# Antibody Fv design against a filamentous hemagglutinin N-terminal domain-containing protein

The target is a filamentous hemagglutinin N-terminal domain-containing protein from Synechococcus; the sequence shown may be one domain of it. Residues are numbered sequentially along each chain shown.

Target: MHAQVVGSSGARNLSTQVGGTSSDAVITGGTQRGNKLFHSFSRFDIAPGSSAVFDGSGTNGVGMIFGRIETGPSKLAGPLGGRNWGGASPALMLMNPFGF

Starting Fv, VH and VL: VH: QVQLTESGPGLVAPSQSLSITCTVSGFSVTYDAFHWVRQPPGKGLEWLVVIYELDFKDYNSALKSRLSISKDNSKSQVFLKMNSLQTDDTAMYYCARDFEMDYWGQGTTLTVSS VL: DIELTQSPATLSVTPGDSVSLSCRASQSVGKDLHWYQQKSHESPRLLIKYVSESESGIPSRFSGSGSGTDFTLSINSVETEDFGMYFCQQDYSDPYTFGGGTKLEIK

A model of the two together, with the target as the first chain:
Amino acid sequence: MHAQVVGSSGARNLSTQVGGTSSDAVITGGTQRGNKLFHSFSRFDIAPGSSAVFDGSGTNGVGMIFGRIETGPSKLAGPLGGRNWGGASPALMLMNPFGF
Amino acid sequence: QVQLTESGPGLVAPSQSLSITCTVSGFSVTYDAFHWVRQPPGKGLEWLVVIYELDFKDYNSALKSRLSISKDNSKSQVFLKMNSLQTDDTAMYYCARDFEMDYWGQGTTLTVSS
Amino acid sequence: DIELTQSPATLSVTPGDSVSLSCRASQSVGKDLHWYQQKSHESPRLLIKYVSESESGIPSRFSGSGSGTDFTLSINSVETEDFGMYFCQQDYSDPYTFGGGTKLEIK
């Protein structure tokens, strides 16, 4: 079981970084403008038994996390959440024009 | 390739409103951030407003009460409206694409004169 | 508002000279500092993003450096096509602001 979370590359990347393990993706980086943090992914799939987490380490003042998925549909069959937001609970919004 | 083209009224009387349109080709307006930036004749650049995905917006706070921005994804257009025009609003108005403003239109001139 | 102060206001140079353009921010902008070129009667063109990242298609003679509040655009061996205005811009905090510009002109 694994998460297929891949940050965009090239002209459309937003400095999204994906680490962690093949089963448990950890998302860092992104592009912050004011209280908005933007991420861009080519793939975003979470298999059963796998997870993805947005890690807020190194950020300040984030109230909203926005993620776009650019190349194909997403299946979100495992936990998706956040950690290290300093007691804040930023809203998470994912956009996939190819569907979930 | 990617092209942004501004169009607007050219000349407007004081106290009236500006409506200008940025027409985008080669990219979807749904995904990208779009800015409006102006440049008075012979002067520097002033950032006005940005519209992001899902219609989130940030405004130059000094001008926020007079500005609105919107987009129409089906027409690939971004719109700027500015109310209560004064002569010091005379400038070239540009639209620019994405967070780092990597593509700019050619600009459209607005002259505010009685 | 974060003010960006560019110096000098004007640089007069001979093609082949190497120059440095300064941008100073009134408070830290981290790495959220970008450089634009604007030639006469043209729209601005992004040269350098995030202090030192060259935009695609920009000649290698352009480079950026700095951090926090002090930033530099360097042009090694200026060519006649390089004259025009250069602006720094920050998008660290609202409102996003531009410097007043440096005019690079041929002596």
């Amino acid at each position: 079981m694994h998460a297929q979370v891949v940050g965009s590359s090239g002209a459309r990347n937003l400095s999204t970084q994906v680490g962690g393990t093949s089963s448990d993706a950890v998302i860092t980086g992104g592009t912050q403008r004011g209280n908005k943090l933007f991420h861009s992914f080519s793939r975003f799939d979470i298999a059963p038994g796998s997870s993805a987490v947005f890690d807020g380490s190194g950020t300040n003042g984030v109230g909203m996390i926005f993620g776009r998925i650019e190349t194909g549909p997403s299946k979100l069959a495992g936990p998706l959440g956040g950690r290290n937001w300093g007691g804040a609970s930023p809203a998470l919004m994912l956009m996939n024009p190819f569907g979930f | 390739q990617v092209q942004l083209t501004e169009s607007g009224p050219g000349l407007v009387a004081p106290s009236q409103s500006l409506s200008i349109t940025c027409t985008v080709s080669g990219f979807s307006v749904t995904y990208d951030a779009f800015h409006w930036v102006r440049q008075p004749p012979g002067k520097g650049l002033e950032w006005l407003v940005v519209i992001y995905e899902l219609d989130f917006k940030d405004y130059n706070s000094a001008l926020k009460s007079r500005l609105s921005i919107s987009k129409d994804n089906s027409k690939s257009q971004v719109f700027l409206k500015m109310n209560s025009l004064q002569t010091d609003d005379t400038a070239m108005y540009y639209c620019a694409r994405d967070f780092e403003m990597d593509y700019w239109g050619q600009g459209t001139t607005l002259t505010v004169s009685s | 508002d974060i003010e960006l102060t560019q110096s000098p206001a004007t640089l007069s140079v001979t093609p082949g000279d190497s120059v440095s353009l300064s941008c100073r921010a009134s408070q830290s902008v981290g790495k959220d500092l970008h450089w634009y070129q604007q030639k006469s009667h043209e729209s601005p063109r992004l040269l350098i993003k995030y202090v030192s990242e060259s935009e695609s298609g920009i000649p290698s003679r352009f480079s950026g450096s700095g951090s926090g509040t002090d930033f530099t655009l360097s042009i090694n061996s200026v060519e006649t096509e390089d004259f025009g205005m250069y602006f720094c811009q920050q998008d660290y905090s609202d409102p996003y602001t531009f410097g007043g510009g440096t005019k690079l002109e041929i002596k």

Every structure and binding effect described here is a computed estimate, not a measurement, and would need to be confirmed by experiment.

## VL Y50G/D91G

The first mutant removed two VL side chains, one in CDR-L2 and one in CDR-L3, and the pair was predicted to be tolerated, with no real change from the starting design. Y50 had hydrogen-bonded to target R33, while D91 had packed against the same arginine and formed a salt bridge with it. G50 made no lasting contact and G91 only brushed target Q32 and R33. In the new model, VL D32 formed a salt bridge with R33, and the backbone of VH F99 hydrogen-bonded to it. A second acid within reach of R33 may have covered for the lost one. The starting design remained the current lead.

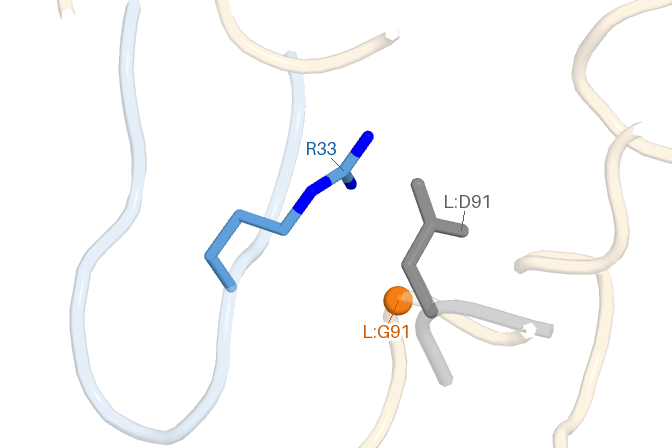
Close-up of the VL D91G replacement beside target R33, with the old side chain in gray, the new one in orange and the target in blue. Throughout, dashed lines are the polar contacts of just the one model drawn; only those that persist from model to model count as bonds in the text.

## VH T30Y/F56W with VL D91W

This mutant placed a larger aromatic residue in each of CDR-H1, CDR-H2 and CDR-L3. Together the three were predicted to be severely damaging. In the current lead, VH T30 had no steady partner, VH F56 packed on target K36, M64 and M93, and VL D91 held R33 through packing and a salt bridge. The mutant's own placement was too uncertain to say what the new side chains touched. Added bulk is a possible cause, since losing the acid at VL 91 had just been tolerated alongside Y50G, but the three replacements cannot be separated. The current lead stayed as it was.

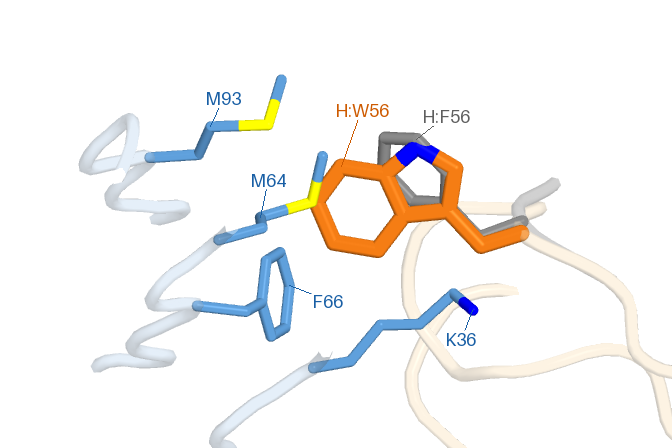
Close-up of the VH F56W replacement, laid onto the earlier design's pose, with target K36, M64, F66 and M93.

## VH Y52M/F99L

Here two aromatic residues, Y52 in CDR-H2 and F99 in CDR-H3, gave way to aliphatic ones, and the result was predicted to be severely damaging. Y52 had packed on target K36 and F38. F99 had packed on L14, T31, R33 and F38, so both rings met at target F38. No trustworthy model of the mutant's contacts was available. An inference from the old contacts is that aromatic rings suit this patch, where a phenylalanine lies among positively charged side chains, better than methionine or leucine does. Neither replacement was tested alone, and the current lead was kept.

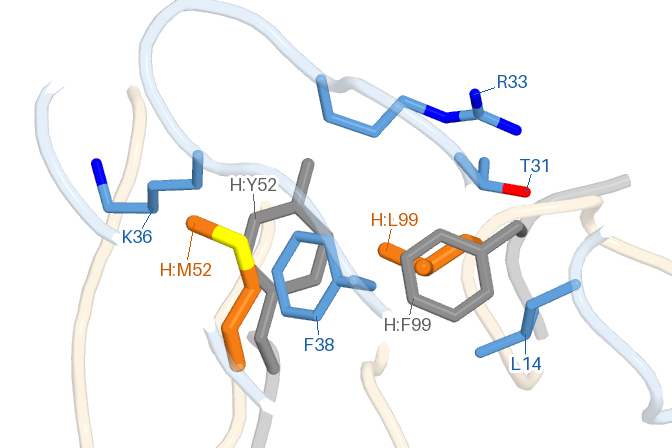
Close-up of the VH F99L and Y52M replacements with target L14, T31, R33, K36 and F38.

## VH Y52F/F56V

Both replacements fell in CDR-H2, and the mutant was predicted to be advantageous. F52 kept the packing of Y52 on target K36 and F38 and added R33. V56 was smaller than the phenylalanine it replaced. It stayed on K36 and gained F66, but let go of M64 and M93. Y52's hydroxyl had made no hydrogen bond to the target, so losing it probably cost little while leaving a more hydrophobic ring against F38. How much each replacement contributed is unknown. Both were carried forward, and this mutant became the current lead.

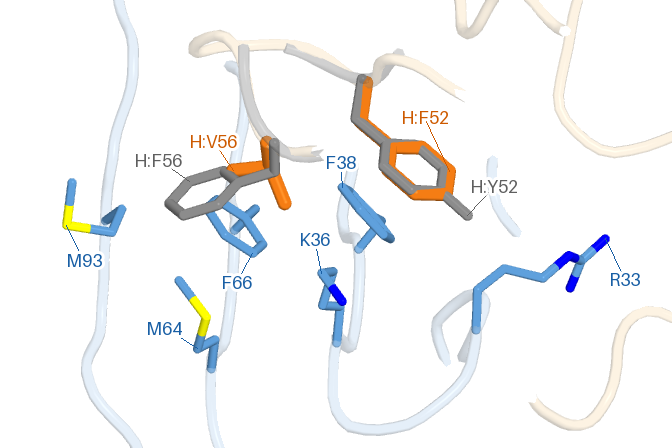
Close-up of the VH Y52F and F56V replacements with target R33, K36, F38, M64, F66 and M93.

## VH F52Y with VL Y96R

This mutant restored tyrosine at VH 52 and put an arginine into CDR-L3. It was predicted to be damaging. Y52 packed on the same three target residues as F52 had, namely R33, K36 and F38, so its contacts do not account for the decline. At VL 96, the tyrosine had only grazed target R33, whereas R96 brought a second positive charge close to it. Repulsion between the two arginines is the likelier reason, although the pair leaves some doubt. Neither replacement was kept.

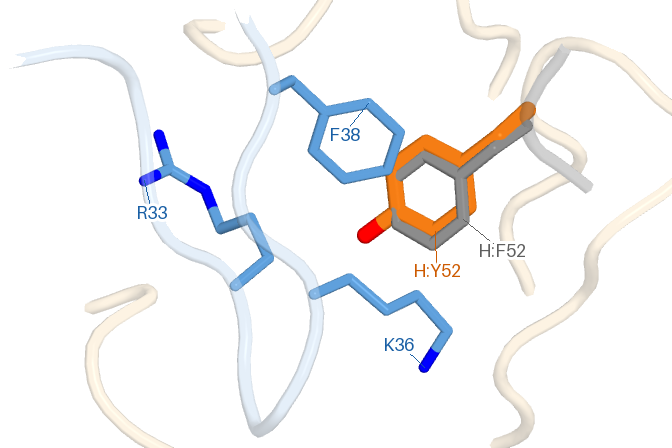
Close-up of the VH F52Y replacement with target R33, K36 and F38.

## VH F52N/D58R

Two CDR-H2 positions changed here, one losing its ring and the other reversing its charge, and the mutant was predicted to be severely damaging. F52 had packed on target R33, K36 and F38, while D58 had formed a salt bridge with K36. The new contacts could not be modelled with any confidence. From charge alone, an arginine at 58 would be expected to repel K36 where the aspartate had attracted it. The small polar asparagine may have hurt as well, and nothing here separates the two. The current lead did not change.

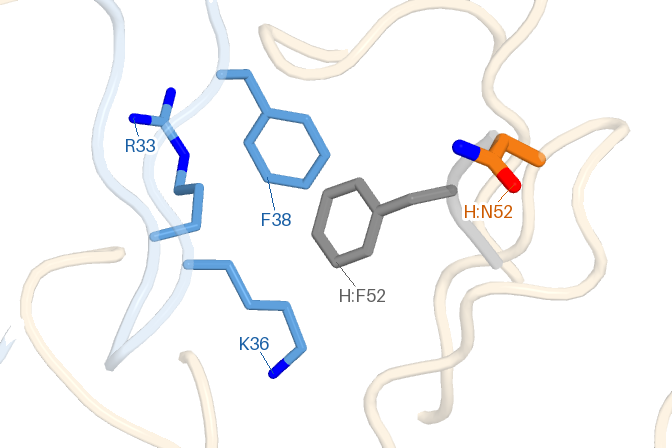
Close-up of the VH F52N replacement, laid onto the earlier design's pose, with target R33, K36 and F38.

## VH Y31E/F52M/V56E

One replacement in CDR-H1 and two in CDR-H2 made up this mutant, which was predicted to be damaging. Y31 had packed on target R12, R68, M95 and P97, and its backbone had hydrogen-bonded to R68. E31 lost all of that and merely brushed A11. M52 kept F38 but not R33 or K36, and E56 moved from K36 and F66 to F38. The Fv also settled in a different pose, so these shifts cannot be pinned to single side chains. The new acids formed no salt bridge in the model, which may mean that hydrophobic contact was given up for little return. The current lead was retained.

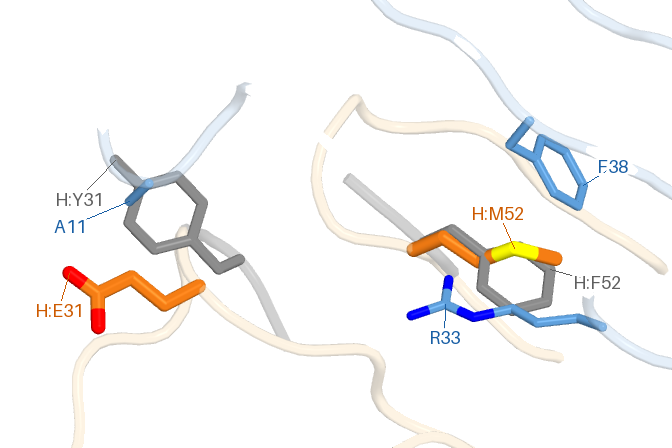
Close-up of the VH F52M and Y31E replacements, with the old binder laid onto the new pose, and target A11, R33 and F38.

## VH E53F/L54M

These neighboring CDR-H2 replacements were predicted to be strongly advantageous. E53 had packed on target F38 and formed a salt bridge with R68. F53 gave up that charge pairing but packed on F38, F66, G67, R68 and M95. M54 held the contacts of L54 with F66, M93 and M95 and added L94. Elsewhere, VH Y31 gained packing on E70, while VH F99 lost its packing on R33. Broader hydrophobic contact probably outweighed the lost salt bridge, though the two replacements were not tested apart. Both were carried forward in the new current lead.

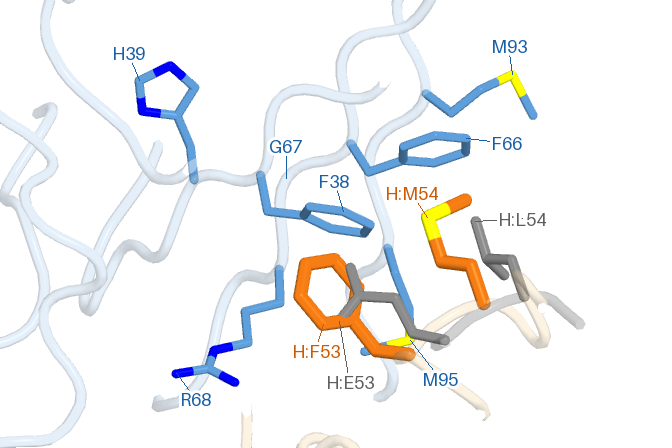
Close-up of the VH E53F and L54M replacements with target F38, H39, F66, G67, R68, M93 and M95.

## VH Y31D with VL Y96M

With an acid in CDR-H1 and a methionine in CDR-L3, this mutant was predicted to be severely damaging. D31 formed a salt bridge with target R12, and its backbone still hydrogen-bonded to R68. However, the packing of Y31 on R68, E70, M95 and P97 was gone, and the new negative charge sat close to E70. VL M96 touched R33 as lightly as the tyrosine had. VH D98 gained a salt bridge with R12, but VL Y50 lost its hydrogen bond to R33, and VL Y92 lost a backbone hydrogen bond with G34. An acid so near E70 was probably unfavorable despite its pairing with R12. The current lead stood.

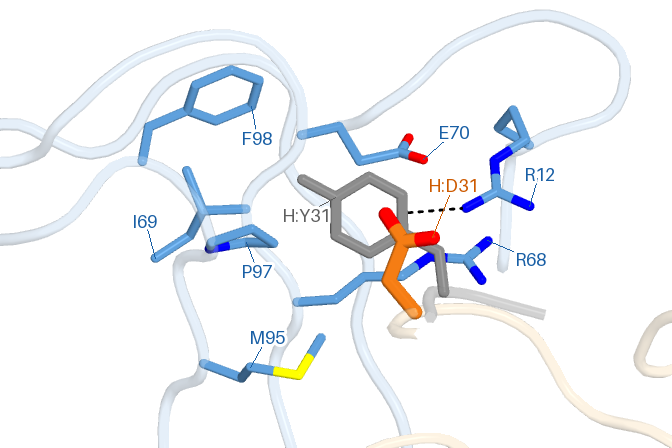
Close-up of the VH Y31D replacement with target R12, R68, I69, E70, M95, P97 and F98.

## VH D32Q/F53W/R97H

This mutant changed one residue in each VH CDR and was predicted to be severely damaging. D32 had formed a salt bridge with target R12, while Q32 only skimmed R12 and R68. W53 gained L14 and lost G67, but otherwise matched F53 on F38, F66, R68 and M95. H97 packed on R12, where R97 had placed a like charge. VH F99 gained packing and a backbone hydrogen bond to R33, and VH D102 a salt bridge with R12; Y31 lost E70. Losing the charge at position 32 is a plausible cause, but the contacts are mixed and do not explain so large a drop. None of the three was kept.

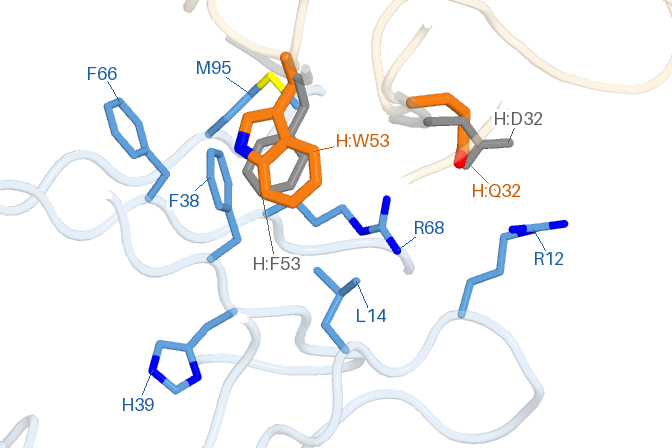
Close-up of the VH F53W and D32Q replacements with target R12, L14, F38, H39, F66, R68 and M95.

## VH T30I/Y31F with VL S93T

Two CDR-H1 residues became more hydrophobic and one CDR-L3 residue grew slightly, a combination predicted to be advantageous. I30 packed on target M95, as T30 had. F31 kept the tyrosine's packing on R68, E70, M95 and P97, along with its backbone hydrogen bond to R68, and added I69. T93 made only a glancing contact with G34, where S93 had made no steady one. VL Y96, itself unchanged, now packed on R33. Less polar side chains in CDR-H1 probably suit M95, I69 and P97, but the benefit cannot be divided among the three replacements. All were carried forward, making this the current lead.

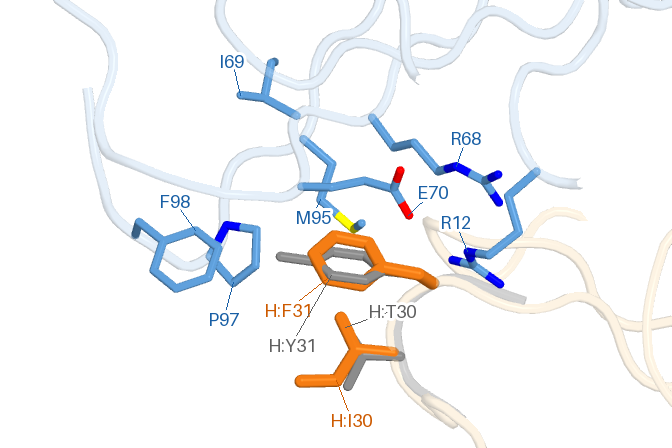
Close-up of the VH Y31F and T30I replacements with target R12, R68, I69, E70, M95, P97 and F98.

## VH D58P/D98E with VL D91W

Three acidic positions were altered, and the mutant was predicted to be severely damaging. P58 made no lasting contact, so the salt bridge between D58 and target K36 was lost. VL W91 still packed on R33 but lacked the aspartate's salt bridge and backbone hydrogen bond. E98 did gain a salt bridge with R68, where D98 had barely reached R12. Among unchanged VH residues, E100 lost its salt bridge with R33, F31 exchanged I69 for R12, and R97 moved away from R12. The likeliest reason is the loss of negative charge facing K36 and R33. The current lead was unchanged.

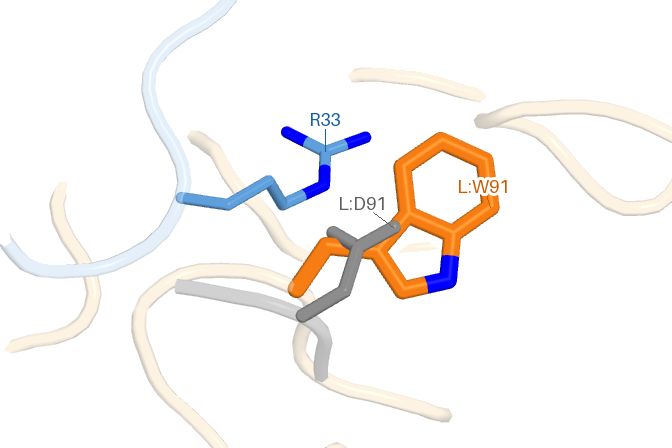
Close-up of the VL D91W replacement with target R33.

## VH F31W/D32W

Two adjacent tryptophans in CDR-H1 were predicted to be damaging. W31 kept every contact of F31, including the backbone hydrogen bond to target R68, and also packed on R12 and F98. W32 packed on A11 and R12 but could not replace the salt bridge D32 had made with R12. F53 gained L14, F99 gained R33, and R97 no longer crowded R12. Contact therefore grew while the prediction worsened, which suggests that the charge pairing at position 32 was worth more than the added packing. W31 on its own remains untested. The current lead was kept.

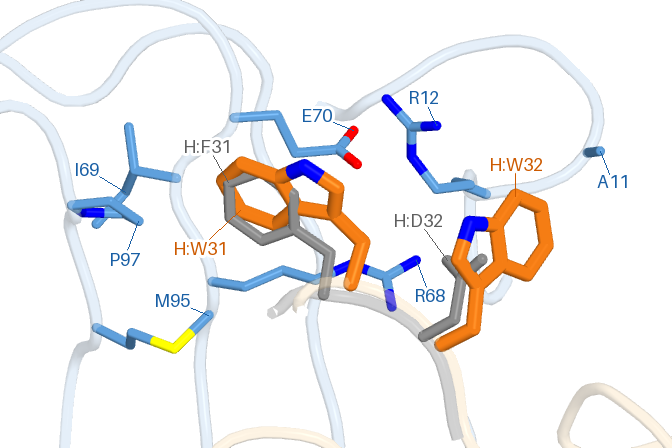
Close-up of the VH F31W and D32W replacements with target A11, R12, R68, I69, E70, M95 and P97.

## VH F52L/V56I

This pair of conservative-looking CDR-H2 replacements was predicted to be severely damaging. L52 still packed on target F38, as F52 had, and I56 kept K36 and F66 while adding F38. The losses lay elsewhere in VH: F31 released I69, M54 released L94, and E100 gave up its salt bridge with R33. Leucine cannot supply the aromatic ring that faced F38, which may be part of the reason, but the direct contacts alone do not account for the size of the effect. Neither replacement was carried forward.

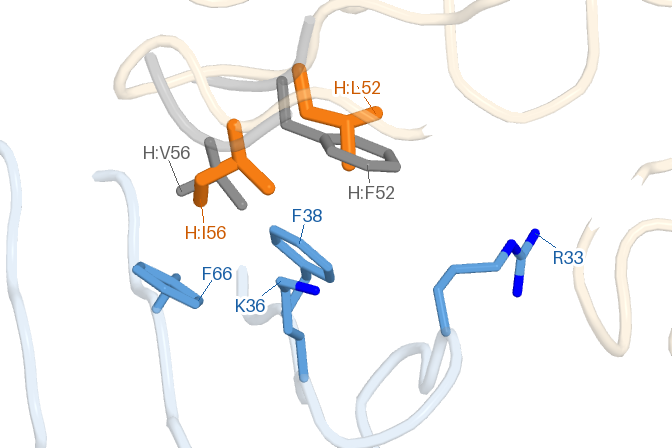
Close-up of the VH V56I and F52L replacements with target R33, K36, F38 and F66.

## VH R97H with VL Y96F

One replacement in each third CDR gave a mutant predicted to be tolerated, level with the current lead. R97 had held a like charge near target R12, and H97 made no steady contact. F96 packed on R33 just as Y96 had, so the tyrosine's hydroxyl was probably dispensable. VH F31 gained R12 but lost I69, V56 gained F38, and E100 lost its salt bridge with R33. These gains and losses may roughly have cancelled. With no predicted benefit, the current lead was left unchanged.

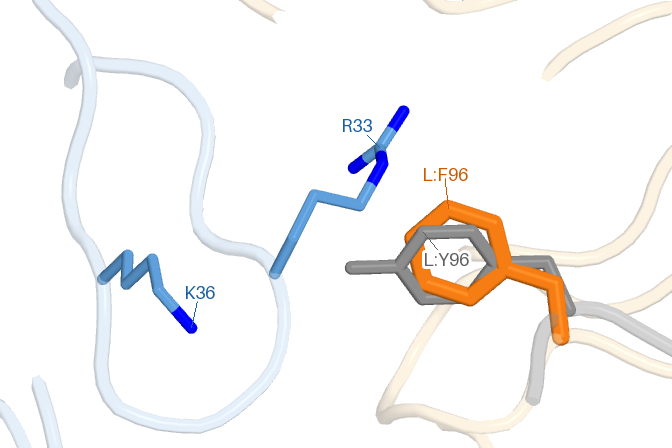
Close-up of the VL Y96F replacement with target R33 and K36.

## The final design

The best design overall was the VH T30I/Y31F with VL S93T mutant, which also carried VH Y52F, E53F, L54M and F56V. Relative to the starting Fv, the seven replacements together were predicted to be strongly advantageous.

Final Fv, VH and VL: VH: QVQLTESGPGLVAPSQSLSITCTVSGFSVIFDAFHWVRQPPGKGLEWLVVIFFMDVKDYNSALKSRLSISKDNSKSQVFLKMNSLQTDDTAMYYCARDFEMDYWGQGTTLTVSS VL: DIELTQSPATLSVTPGDSVSLSCRASQSVGKDLHWYQQKSHESPRLLIKYVSESESGIPSRFSGSGSGTDFTLSINSVETEDFGMYFCQQDYTDPYTFGGGTKLEIK

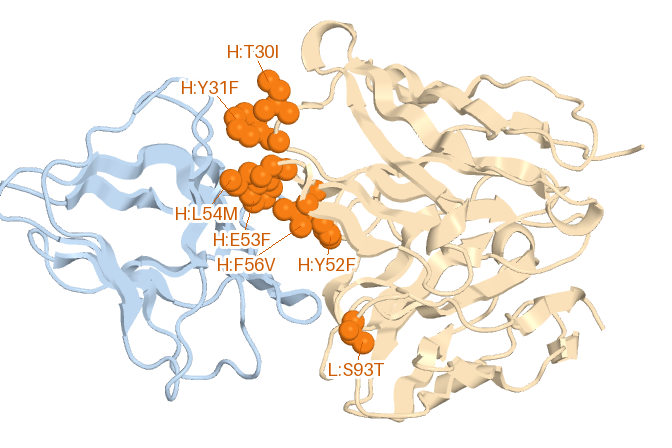
The whole final complex, with the target in pale blue, the binder in pale orange and the side chains that differ from the start as orange spheres.

## What this target wants from a binder

The predictions favor a hydrophobic VH surface ringed by acids. Its center is CDR-H2. Position 52 favors phenylalanine against target F38; asparagine, methionine and leucine appeared only in damaging mutants, and tyrosine looks close to equivalent in its contacts. Phenylalanine at 53 and methionine at 54 cover F66, M95 and their neighbors. At 56, valine is the favored choice, while tryptophan, glutamate and isoleucine all came in damaging combinations. In CDR-H1, isoleucine at 30 and phenylalanine at 31 suit M95 and P97. Acids at 31 fared badly, and tryptophan there is unresolved. In CDR-H3, F99 is worth keeping, since leucine appeared only in a severely damaging pair.

The surrounding charges favor aspartate at VH 32 facing R12 and at VH 58 facing K36. Every mutant that replaced either one was damaging, though always with other changes present. Target R33 is met by VH E100 and by VL D32 and D91. Glycine at VL 91 was tolerated in the starting design, so that acid may be partly redundant, but tryptophan there twice accompanied severe losses. VL 96 favors tyrosine or phenylalanine, and an arginine beside R33 is best avoided. VH R97 seems replaceable by histidine, at least alongside VL Y96F.

Most of these replacements were tested in combination, so single changes at VH 31, 52, 56 and 58 would be the most informative next comparisons.